Mutations in an antibody Fv directed at a HIRAN domain

The binder covered a surface of a HIRAN domain-containing protein from Actinomycetota that comprised several largely hydrophobic strand residues, a short helix with the loop that follows it, and the C-terminal tail of the sequence shown. All structures were computed rather than measured, so every effect on binding is a prediction.

Target sequence: MRVVKVAGVSFRLDALQDDAFAPGHRLALVPEPDNEHDPNAIAIWDEDRRVQAGYVPAETARGLDADAWQAVSLLEFHEDGRRAGLRVLLAPRTAWIGTPRT

Starting Fv: VH: QVQLVQSGAEVKKPGASVKVSCKASGYTFTSSYIHWVRQAPGQGLEWMGYIIPQFDLASYHQNFKDRVTMTRDTSISTAYMELSRLRSDDTAVYYCARTESFLTTTYVMDIWGQGTTVTVSS VL: DIVMSQSPSSLSASVGDRVTITCKSSQSVYHSHEKKNLLAWYQQKPGKSPKLLIYWASTLESGVPDRFSGSGSGTDFTLTISSLQPEDFATYYCQQSRYWVTFGQGTKLEIK

Here is the predicted structure of the unmutated complex.
């Protein structure tokens, strides 16, 4: 398991306010092989791929198989009364991630 | 049984710091959020922030971010809140409270510590 | 921050009365992905820590008497005590958790 700070959030602050990024929500890891700045880039989207929060940090993305891993929103930071940053839990898809109130 | 037990009352002078402890028992400490909430005399509840003990990650309300540090020691299942540059209006009861899992979207505080009275006076 | 406003600030009632306390938020506390109103109610007796009564606006916490109930959605919420008991003398707080945490200012319930 790894915890990463989502990169590139400052360009997406309005999207970051979406309820899908609240802690405990599953997120989608979306490779961008055609990304002109980094062909290893992995974008972080909400589970339904409606809005993008940002990217997996480049050093983590280089060693990550997006199909073998899952992502869950873990911790949020606020500035000026709104969400300004996000930490994401990355775990193998085989890892159990339970919810206490079902 | 699940409980949070806090350190004893503190009397401090303005400008000092205070560190309050919160020891968890009866559940897996690293699976929860620990929130810190204070209550000035005769006033309501004021949320200060939380820590995720599993990862030593904390998030602070804007009103406290420059003066508060939340830490933990997982070997003794204990969370800490340190408030620096104390003022007389920091006089309050300080509570720790848990949310059962850090993988939840709901910050429901189902278990509370007994509270720690901090008095700041010259 | 979402502002949580409770009313009344205090009230007196007799044992056996039906009591209602309201909580209004400055913004909706409905979470579109959880499909829940992220609203909780707490009871606090003098000199004691708060005790969780209700979460998700209307779900009763385990061990809480069924005379307590919650209702409402979006911005408007109500805590009801159907038949007031002597041990219900306390201050009651609502709390939102859609955007971090905000508590209402409290409602003090006094038994006549």
């Amino acid at each position: 398991m790894r915890v990463v700070k989502v990169a590139g959030v400052s360009f997406r602050l309005d999207a970051l306010q979406d309820d899908a990024f609240a802690p405990g929500h599953r997120l989608a890891l979306v490779p961008e092989p055609d990304n002109e700045h980094d062909p290893n880039a992995i974008a972080i989207w909400d589970e339904d791929r409606r809005v993008q929060a940002g990217y997996v940090p480049a050093e983590t993305a280089r060693g990550l198989d997006a199909d073998a891993w899952q992502a869950v929103s873990l911790l949020e930071f606020h500035e000026d009364g709104r969400r300004a940053g996000l930490r994401v839990l990355l775990a193998p898809r085989t890892a159990w991630i339970g919810t206490p109130r079902t | 049984q699940v409980q949070l037990v806090q350190s004893g009352a503190e009397v401090k002078k303005p400008g000092a710091s205070v560190k309050v402890s919160c020891k968890a028992s009866g559940y897996t400490f690293t699976s929860s959020y620990i929130h810190w909430v204070r209550q000035a005399p005769g006033q309501g509840l004021e949320w200060m922030g939380y820590i995720i003990p599993q990862f030593d990650l904390a998030s602070y309300h804007q009103n406290f971010k420059d003066r508060v540090t939340m830490t933990r020691d997982t070997s003794i299942s204990t969370a800490y809140m340190e408030l620096s540059r104390l003022r007389s209006d920091d006089t309050a009861v300080y509570y720790c409270a848990r949310t059962e899992s850090f993988l939840t979207t709901t910050y429901v505080m189902d278990i509370w510590g007994q509270g720690t009275t901090v008095t700041v006076s010259s | 921050d979402i502002v949580m406003s409770q009313s009344p600030s205090s009230l007196s009632a007799s044992v056996g009365d039906r009591v209602t306390i309201t909580c209004k938020s400055s913004q909706s506390v409905y979470h579109s992905h959880e499909k829940k109103n992220l609203l909780a109610w707490y009871q606090q007796k003098p000199g004691k820590s708060p005790k969780l009564l209700i979460y998700w606006a209307s779900t009763l916490e385990s061990g809480v008497p069924d005379r307590f109930s919650g209702s409402g959605s979006g911005t408007d919420f109500t805590l009801t005590i159907s038949s007031l008991q002597p041990e219900d003398f306390a201050t009651y707080y609502c709390q939102q958790s859609r955007y971090w945490v905000t508590f209402g200012q409290g409602t003090k319930l006094e038994i006549k």

Binder residues carry the prefix H: (heavy chain) or L: (light chain), and target residues carry none. Numbering is sequential along each chain rather than by an antibody scheme. Each trial was built on and compared with the baseline, the best design up to that point.

Trial 1. H:S59L + L:H31W replaced a CDR-H2 serine that touched L75 and hydrogen-bonded to the E76 backbone, and a CDR-L1 histidine that lay against D19 and H25 and bonded to the D19 backbone. The variant was predicted to underperform the baseline by a wide margin and was dropped. It could not be placed reliably on the target. Either larger side chain may have crowded its site while giving up a hydrogen bond.

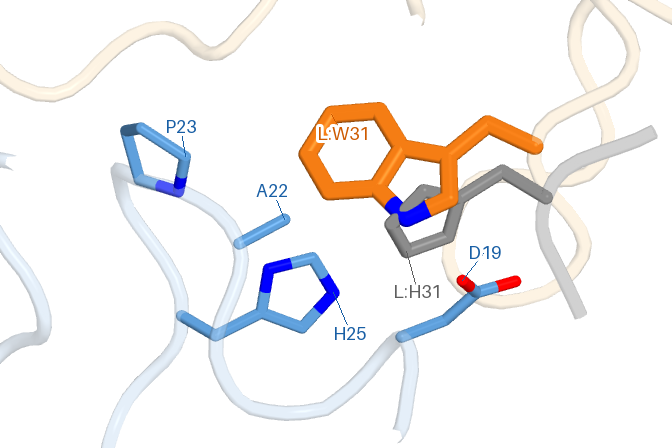
L:H31W is shown with the old side chain in gray, the new one in orange, and target residues D19, A22, P23 and H25 in blue. The close-ups each come from a single predicted structure, whose polar contacts are dashed; only those that persist from model to model count as bonds in the text.

Trial 2. L:E61A removed a CDR-L2 carboxylate that formed a salt bridge with R101. The mutant was expected to bind about as avidly as the baseline and was not kept. Alanine made no lasting contact, and L:Y55 also left R101. The bridge appeared dispensable, perhaps because H:D110 paired with the same arginine.

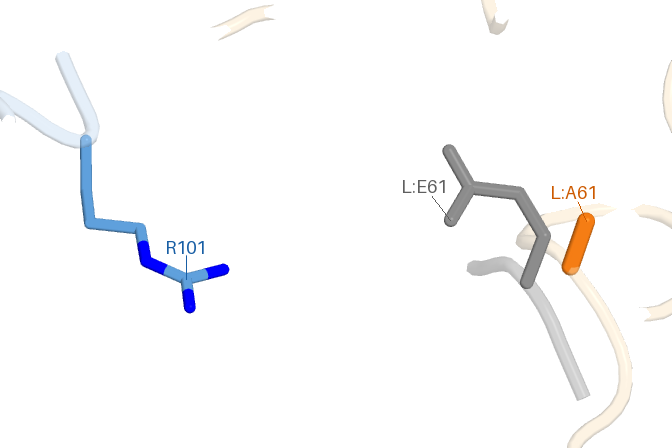
L:E61A is shown with target residue R101.

Trial 3. H:T104G removed a CDR-H3 side chain that only grazed P23 and G24. One would expect this variant to bind more tightly, and it became the baseline. Glycine itself made only glancing contacts, but H:Y33 and H:S101 gained hydrogen bonds to the backbones of L74 and T99, respectively, and H:E100 formed a salt bridge with R101. Losing the β-branched threonine may have let the loop and its neighbors settle more favorably.

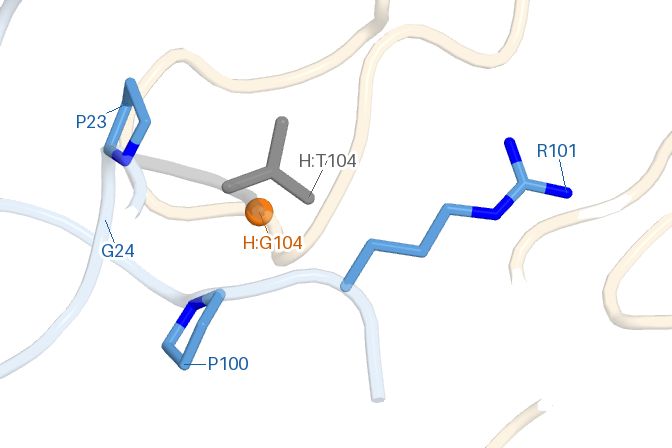
H:T104G is shown with target residues P23, G24, P100 and R101.

Trial 4. H:Q54R + L:H31N altered a CDR-H2 glutamine with no persistent contact and the histidine that packed and hydrogen-bonded against D19. The modeled grip on the target tightened, and both mutations were carried forward. Arginine reached M1, while asparagine stayed against D19 without the backbone bond. The longer reach of one or the compactness of the other could have been responsible.

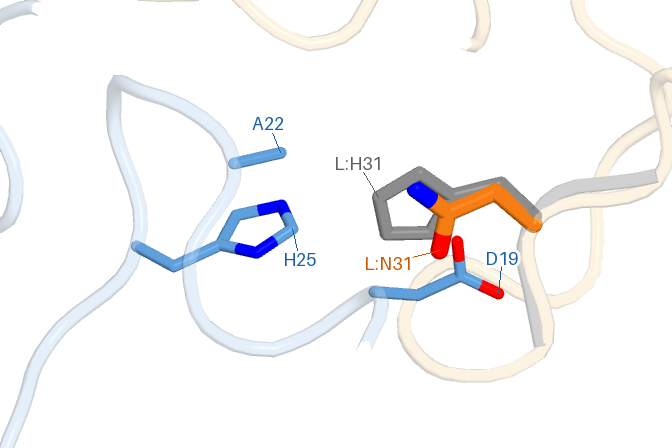
L:H31N is shown with target residues D19, A22 and H25.

Trial 5. H:A58Q lengthened a CDR-H2 residue that brushed L75 and F77. It amounted to a neutral mutation for predicted binding, and the baseline stood. Glutamine only skimmed L75, suggesting a peripheral position, and a new contact between H:L103 and V72 brought no evident benefit.

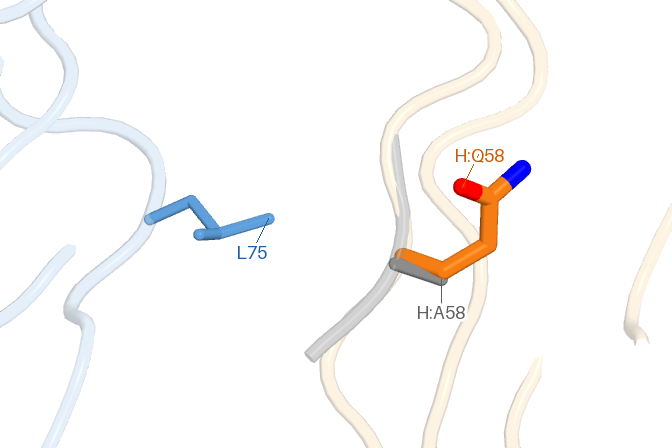
H:A58Q is shown with target residue L75.

Trial 6. L:N31F + L:E34Y put aromatic rings in place of the CDR-L1 asparagine beside D19 and the glutamate hydrogen-bonded to H25. The binder was predicted to fall far short of the baseline and was set aside. No dependable pose emerged. As in trial 1, a large ring at L:31 may have fitted poorly against this polar patch, although losing the glutamate could also have mattered.

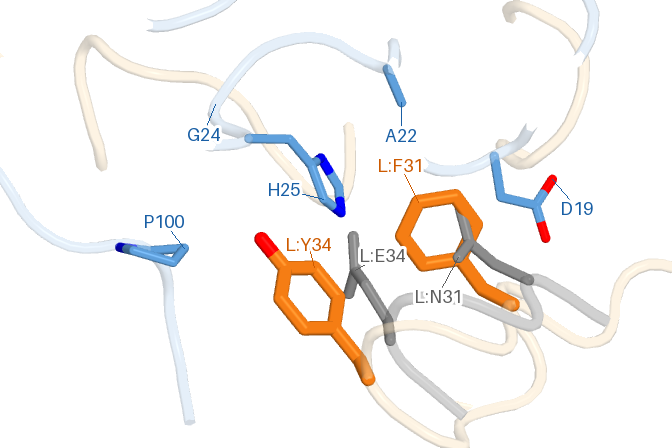
L:N31F + L:E34Y is shown with target residues D19, A22, G24, H25 and P100.

Trial 7. H:A58Q + H:F102L changed the alanine near L75 and F77 together with a CDR-H3 phenylalanine that grazed P23, G24 and I97. The mutant was predicted to bind more avidly and became the baseline. Both new side chains touched the target only lightly. However, H:G104 gained a backbone hydrogen bond with G24, H:L103 met V72 and H:S31 met W96, while H:Y50, H:I52 and H:S59 left L75. Because H:A58Q alone had been neutral, H:F102L probably drove the gain, perhaps by letting CDR-H3 reseat.

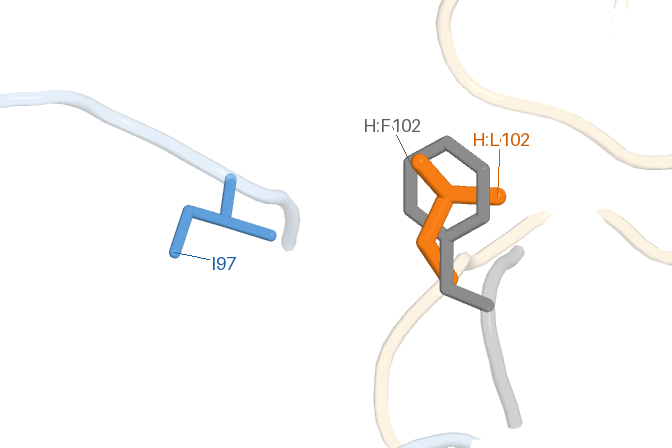
H:F102L is shown with target residue I97.

Trial 8. L:N31Y + L:E61F replaced the asparagine against D19 and the glutamate paired with R101. One would expect much weaker binding from this variant, which was discarded. Modeling gave no trustworthy placement. Since the L:E61 bridge had been expendable in trial 2, bulk at L:31 was again the likelier cause, though phenylalanine at L:61 was not tested alone.

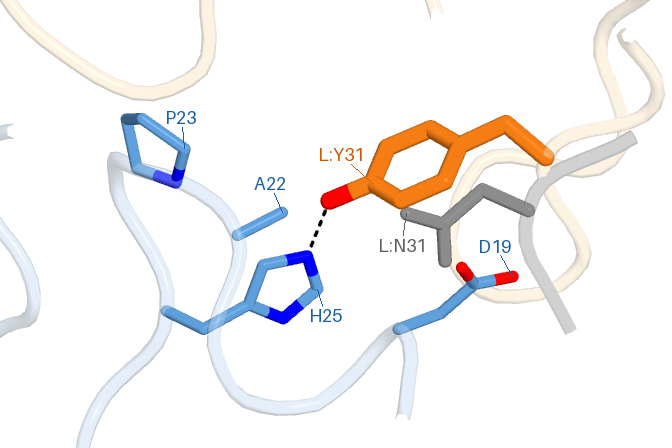
L:N31Y is shown with target residues D19, A22, P23 and H25.

Trial 9. H:S31M + H:G104Y enlarged a CDR-H1 serine resting on W96 and the glycine whose backbone bonded to G24. The predicted grip tightened, and both mutations entered the baseline. Methionine spanned W96 and I97, and tyrosine kept the G24 bond while lying against P100. H:T28 also reached W96, H:L102 reached L74 and H:L103 reached R26, whereas H:R54 left M1. Broader nonpolar packing on the tail plausibly helped, but neither mutation was isolated.

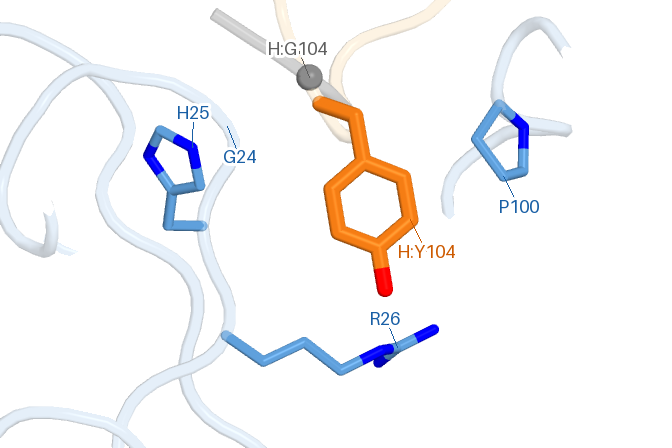
H:G104Y is shown with target residues G24, H25, R26 and P100.

Trial 10. H:Y104F + L:R98Q took the hydroxyl from the tyrosine on P100 and the charge from a CDR-L3 arginine paired with D19. The combination was a downgrade to predicted binding and was not retained. Phenylalanine preserved the G24 backbone bond but lost P100, and glutamine offered D19 a neutral hydrogen bond in place of the salt bridge. Either loss could have accounted for the decline.

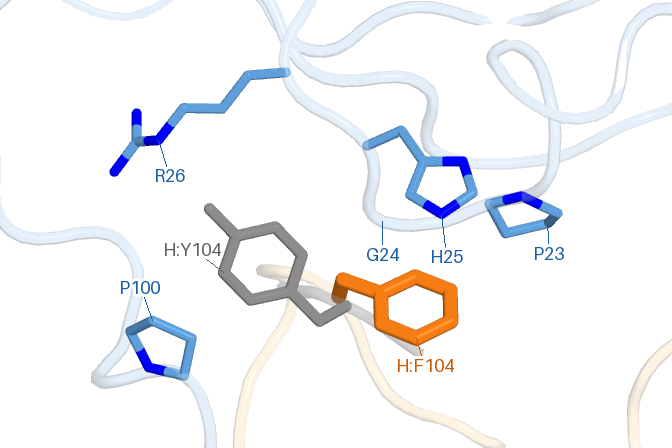
H:Y104F is shown with target residues P23, G24, H25, R26 and P100.

Trial 11. H:Y104L + L:Y55Q replaced the tyrosine engaging G24 and P100 and a framework tyrosine lying against R101. The binder was computed to perform far below the baseline, which stood. Leucine touched R101 instead of G24 and P100, glutamine scarcely reached R101, and L:W56 lost that residue too. A renewed H:E100 salt bridge with R101 apparently could not replace the aromatic packing and the backbone bond.

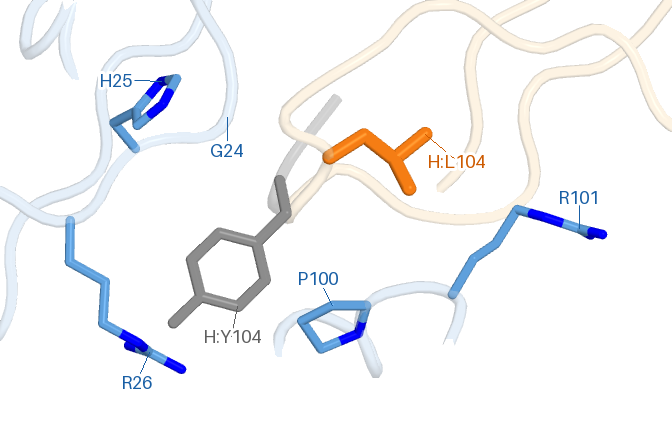
H:Y104L is shown with target residues G24, H25, R26, P100 and R101.

Trial 12. H:L102Q + L:S32Q substituted glutamine for the leucine on L74 and for a CDR-L1 serine that bonded to D19 through both backbone and side chain. The mutant was expected to bind far less avidly and was dropped. The pose shifted, leaving H:Q102 loosely near W96, G98, T99 and P100, and L:Q32 kept only its backbone bond. CDR-H1 also lost some packing on W96 and I97. A polar amide probably suited L74 poorly, and glutamine may have been too long to mimic serine at D19.

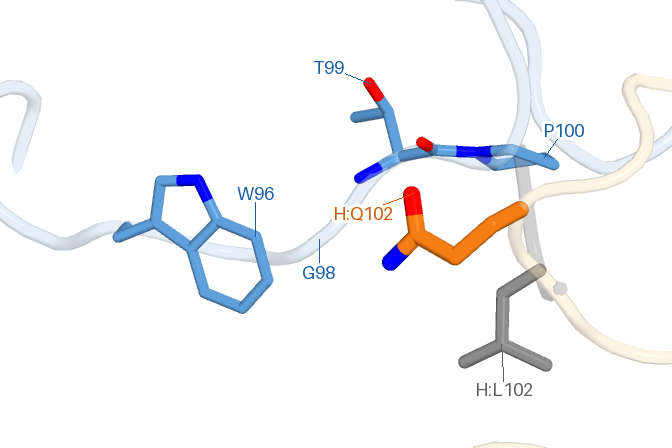
H:L102Q is shown with target residues W96, G98, T99 and P100, with the old binder superimposed on the new pose.

Trial 13. H:Q58A + H:Y107S restored alanine at the edge of L75 and shortened a CDR-H3 tyrosine that rested on P23. One would expect this variant to bind more weakly than the baseline, and it was not kept. Alanine still grazed L75, and neighboring CDR-H2 residues regained it, but serine made no stable contact. Given the neutral exchange at H:58 in trial 5, loss of the ring against P23 was the more likely cause.

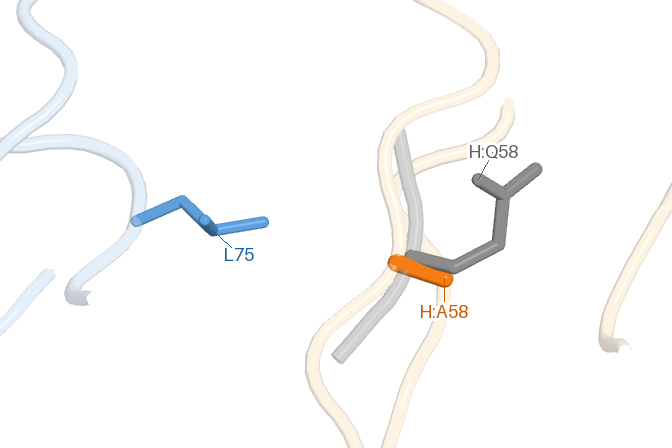
H:Q58A is shown with target residue L75.

Trial 14. L:S32G + L:R98G removed the hydroxyl and the positive charge that engaged D19. The modeled grip loosened, and the baseline was unchanged. L:G32 retained the backbone bond, while L:G98 had no steady partner. New hydrogen bonds from L:N31 to the D19 backbone and from L:Y99 to H78 did not appear to compensate. Together with trial 10, this suggested that D19 favored a charged partner.

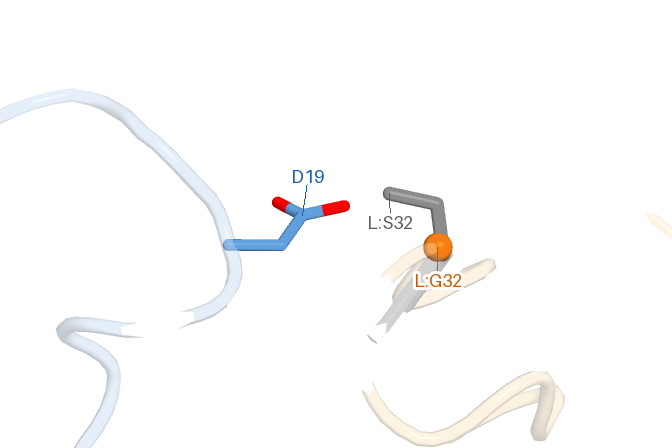
L:S32G is shown with target residue D19.

Trial 15. H:Y107G + L:Y55R replaced the tyrosines lying against P23 and R101, respectively. This was a large downgrade to predicted binding and was rejected. Glycine lost P23, and the new arginine sat close to the like charge of R101. Contacts of L:W56 with R101, H:L102 with L74 and H:T28 with W96 also disappeared. Repulsion probably compounded the loss of both rings.

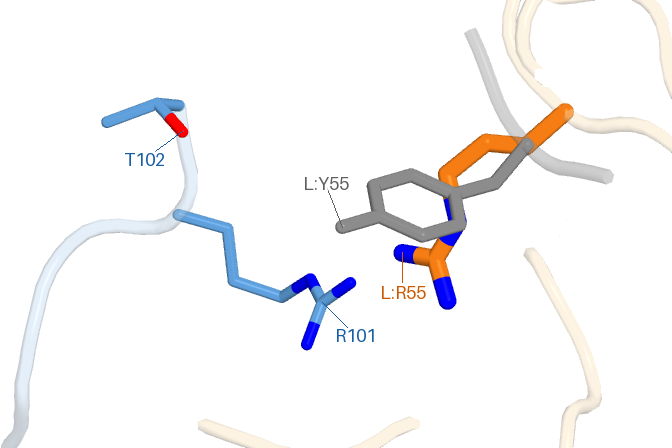
L:Y55R is shown with target residues R101 and T102.

Trial 16. H:Y33G + H:F55D changed the CDR-H1 tyrosine bonded to the L74 backbone and a CDR-H2 phenylalanine nestled among M1, V3, L74 and L89. The binder was predicted to underperform the baseline severely and was set aside. Glycine lost the bond, aspartate retained only V3, and H:L102 came away from L74. Placing a carboxylate on a hydrophobic patch was probably costly, although its effect was not separated from that of the missing tyrosine.

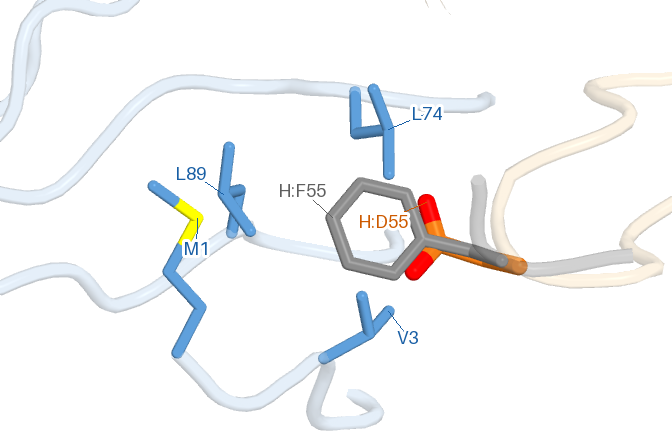
H:F55D is shown with target residues M1, V3, L74 and L89.

Trial 17. H:F55W + L:Y55W enlarged the same phenylalanine and the framework tyrosine on R101. The mutant was predicted to bind much less avidly and was discarded. H:W55 kept V3, L74 and L89 but not M1, and L:W55 covered R101 and T102. CDR-H2 regained L75, while H:T28, H:M31 and H:L103 lost W96, I97 and R26, respectively. The larger rings may have displaced the binder, but the contacts did not clearly explain so large a decline.

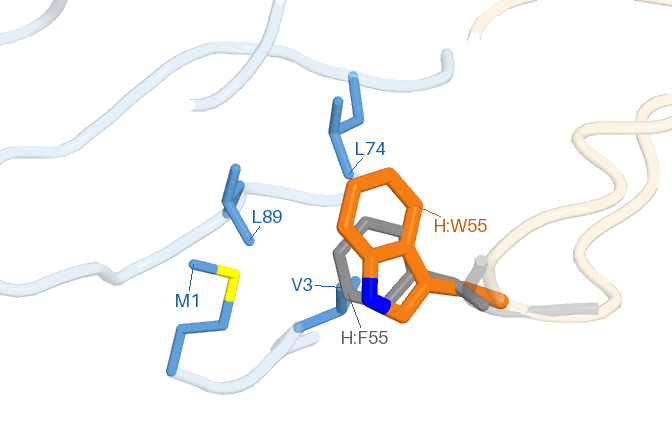
H:F55W is shown with target residues M1, V3, L74 and L89.

Trial 18. H:F55I + H:Y104L put aliphatic side chains in place of the phenylalanine on the hydrophobic patch and the tyrosine at G24 and P100. One would expect far weaker binding, and the baseline was retained. Isoleucine reached only V3, leucine merely brushed P23 and G24, and H:L57 and H:L102 lost V3 and L74, respectively. Hydrophobicity without the reach and flat shape of a ring seemed insufficient at one or both sites.

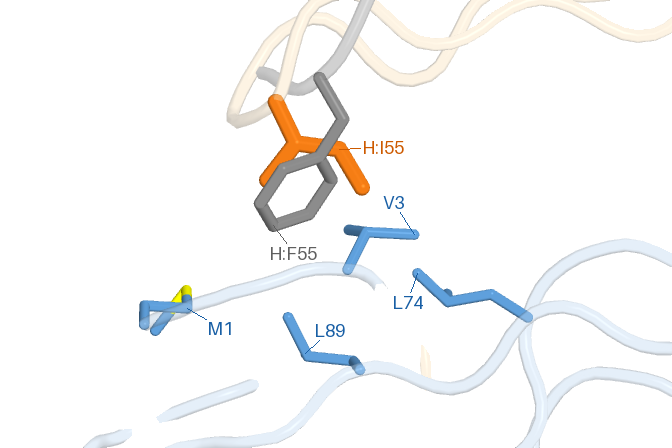
H:F55I is shown with target residues M1, V3, L74 and L89.

The best design overall came from trial 9 and differed from the start by H:S31M + H:Q54R + H:A58Q + H:F102L + H:T104Y + L:H31N. It was predicted to bind far better than the starting Fv, and its interface was modeled with confidence.

Final Fv: VH: QVQLVQSGAEVKKPGASVKVSCKASGYTFTMSYIHWVRQAPGQGLEWMGYIIPRFDLQSYHQNFKDRVTMTRDTSISTAYMELSRLRSDDTAVYYCARTESLLYTTYVMDIWGQGTTVTVSS VL: DIVMSQSPSSLSASVGDRVTITCKSSQSVYNSHEKKNLLAWYQQKPGKSPKLLIYWASTLESGVPDRFSGSGSGTDFTLTISSLQPEDFATYYCQQSRYWVTFGQGTKLEIK

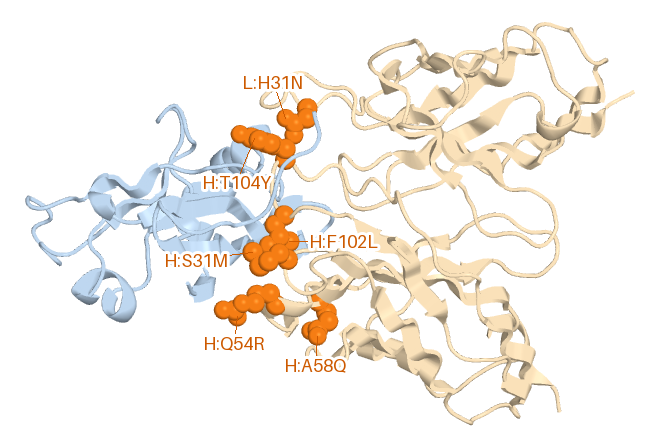
The whole final complex is shown with the target in pale blue, the binder in pale orange, and side chains that differ from the start as orange spheres.

On the hydrophobic surfaces of this target, the predictions favored closely fitted nonpolar side chains: phenylalanine at H:55 against M1, V3, L74 and L89, leucine at H:102 against L74, and methionine at H:31 against W96 and I97. In the favored CDR-H3, H:L103 lay among R26, V72, I97 and P100, and tyrosines at H:104 and H:107 covered P100 and P23. Hydrogen bonds from H:Y33, H:S101 and the H:104 backbone engaged the target's main chain.

At the charged sites, the predictions favored compact polar residues at L:31 and L:32 and arginine at L:98 around D19, with L:E34 bonded to H25. R101 was best accommodated by L:Y55 and L:W56 alongside the carboxylate of H:D110, whereas its bridge to L:E61 appeared optional. The predictions disfavored large rings at L:31, positive charge beside R101, aspartate, isoleucine or tryptophan at H:55, glutamine at H:102, and replacement of the interface tyrosines. Most of these preferences were inferred from paired mutations, so the share of any single position remained uncertain.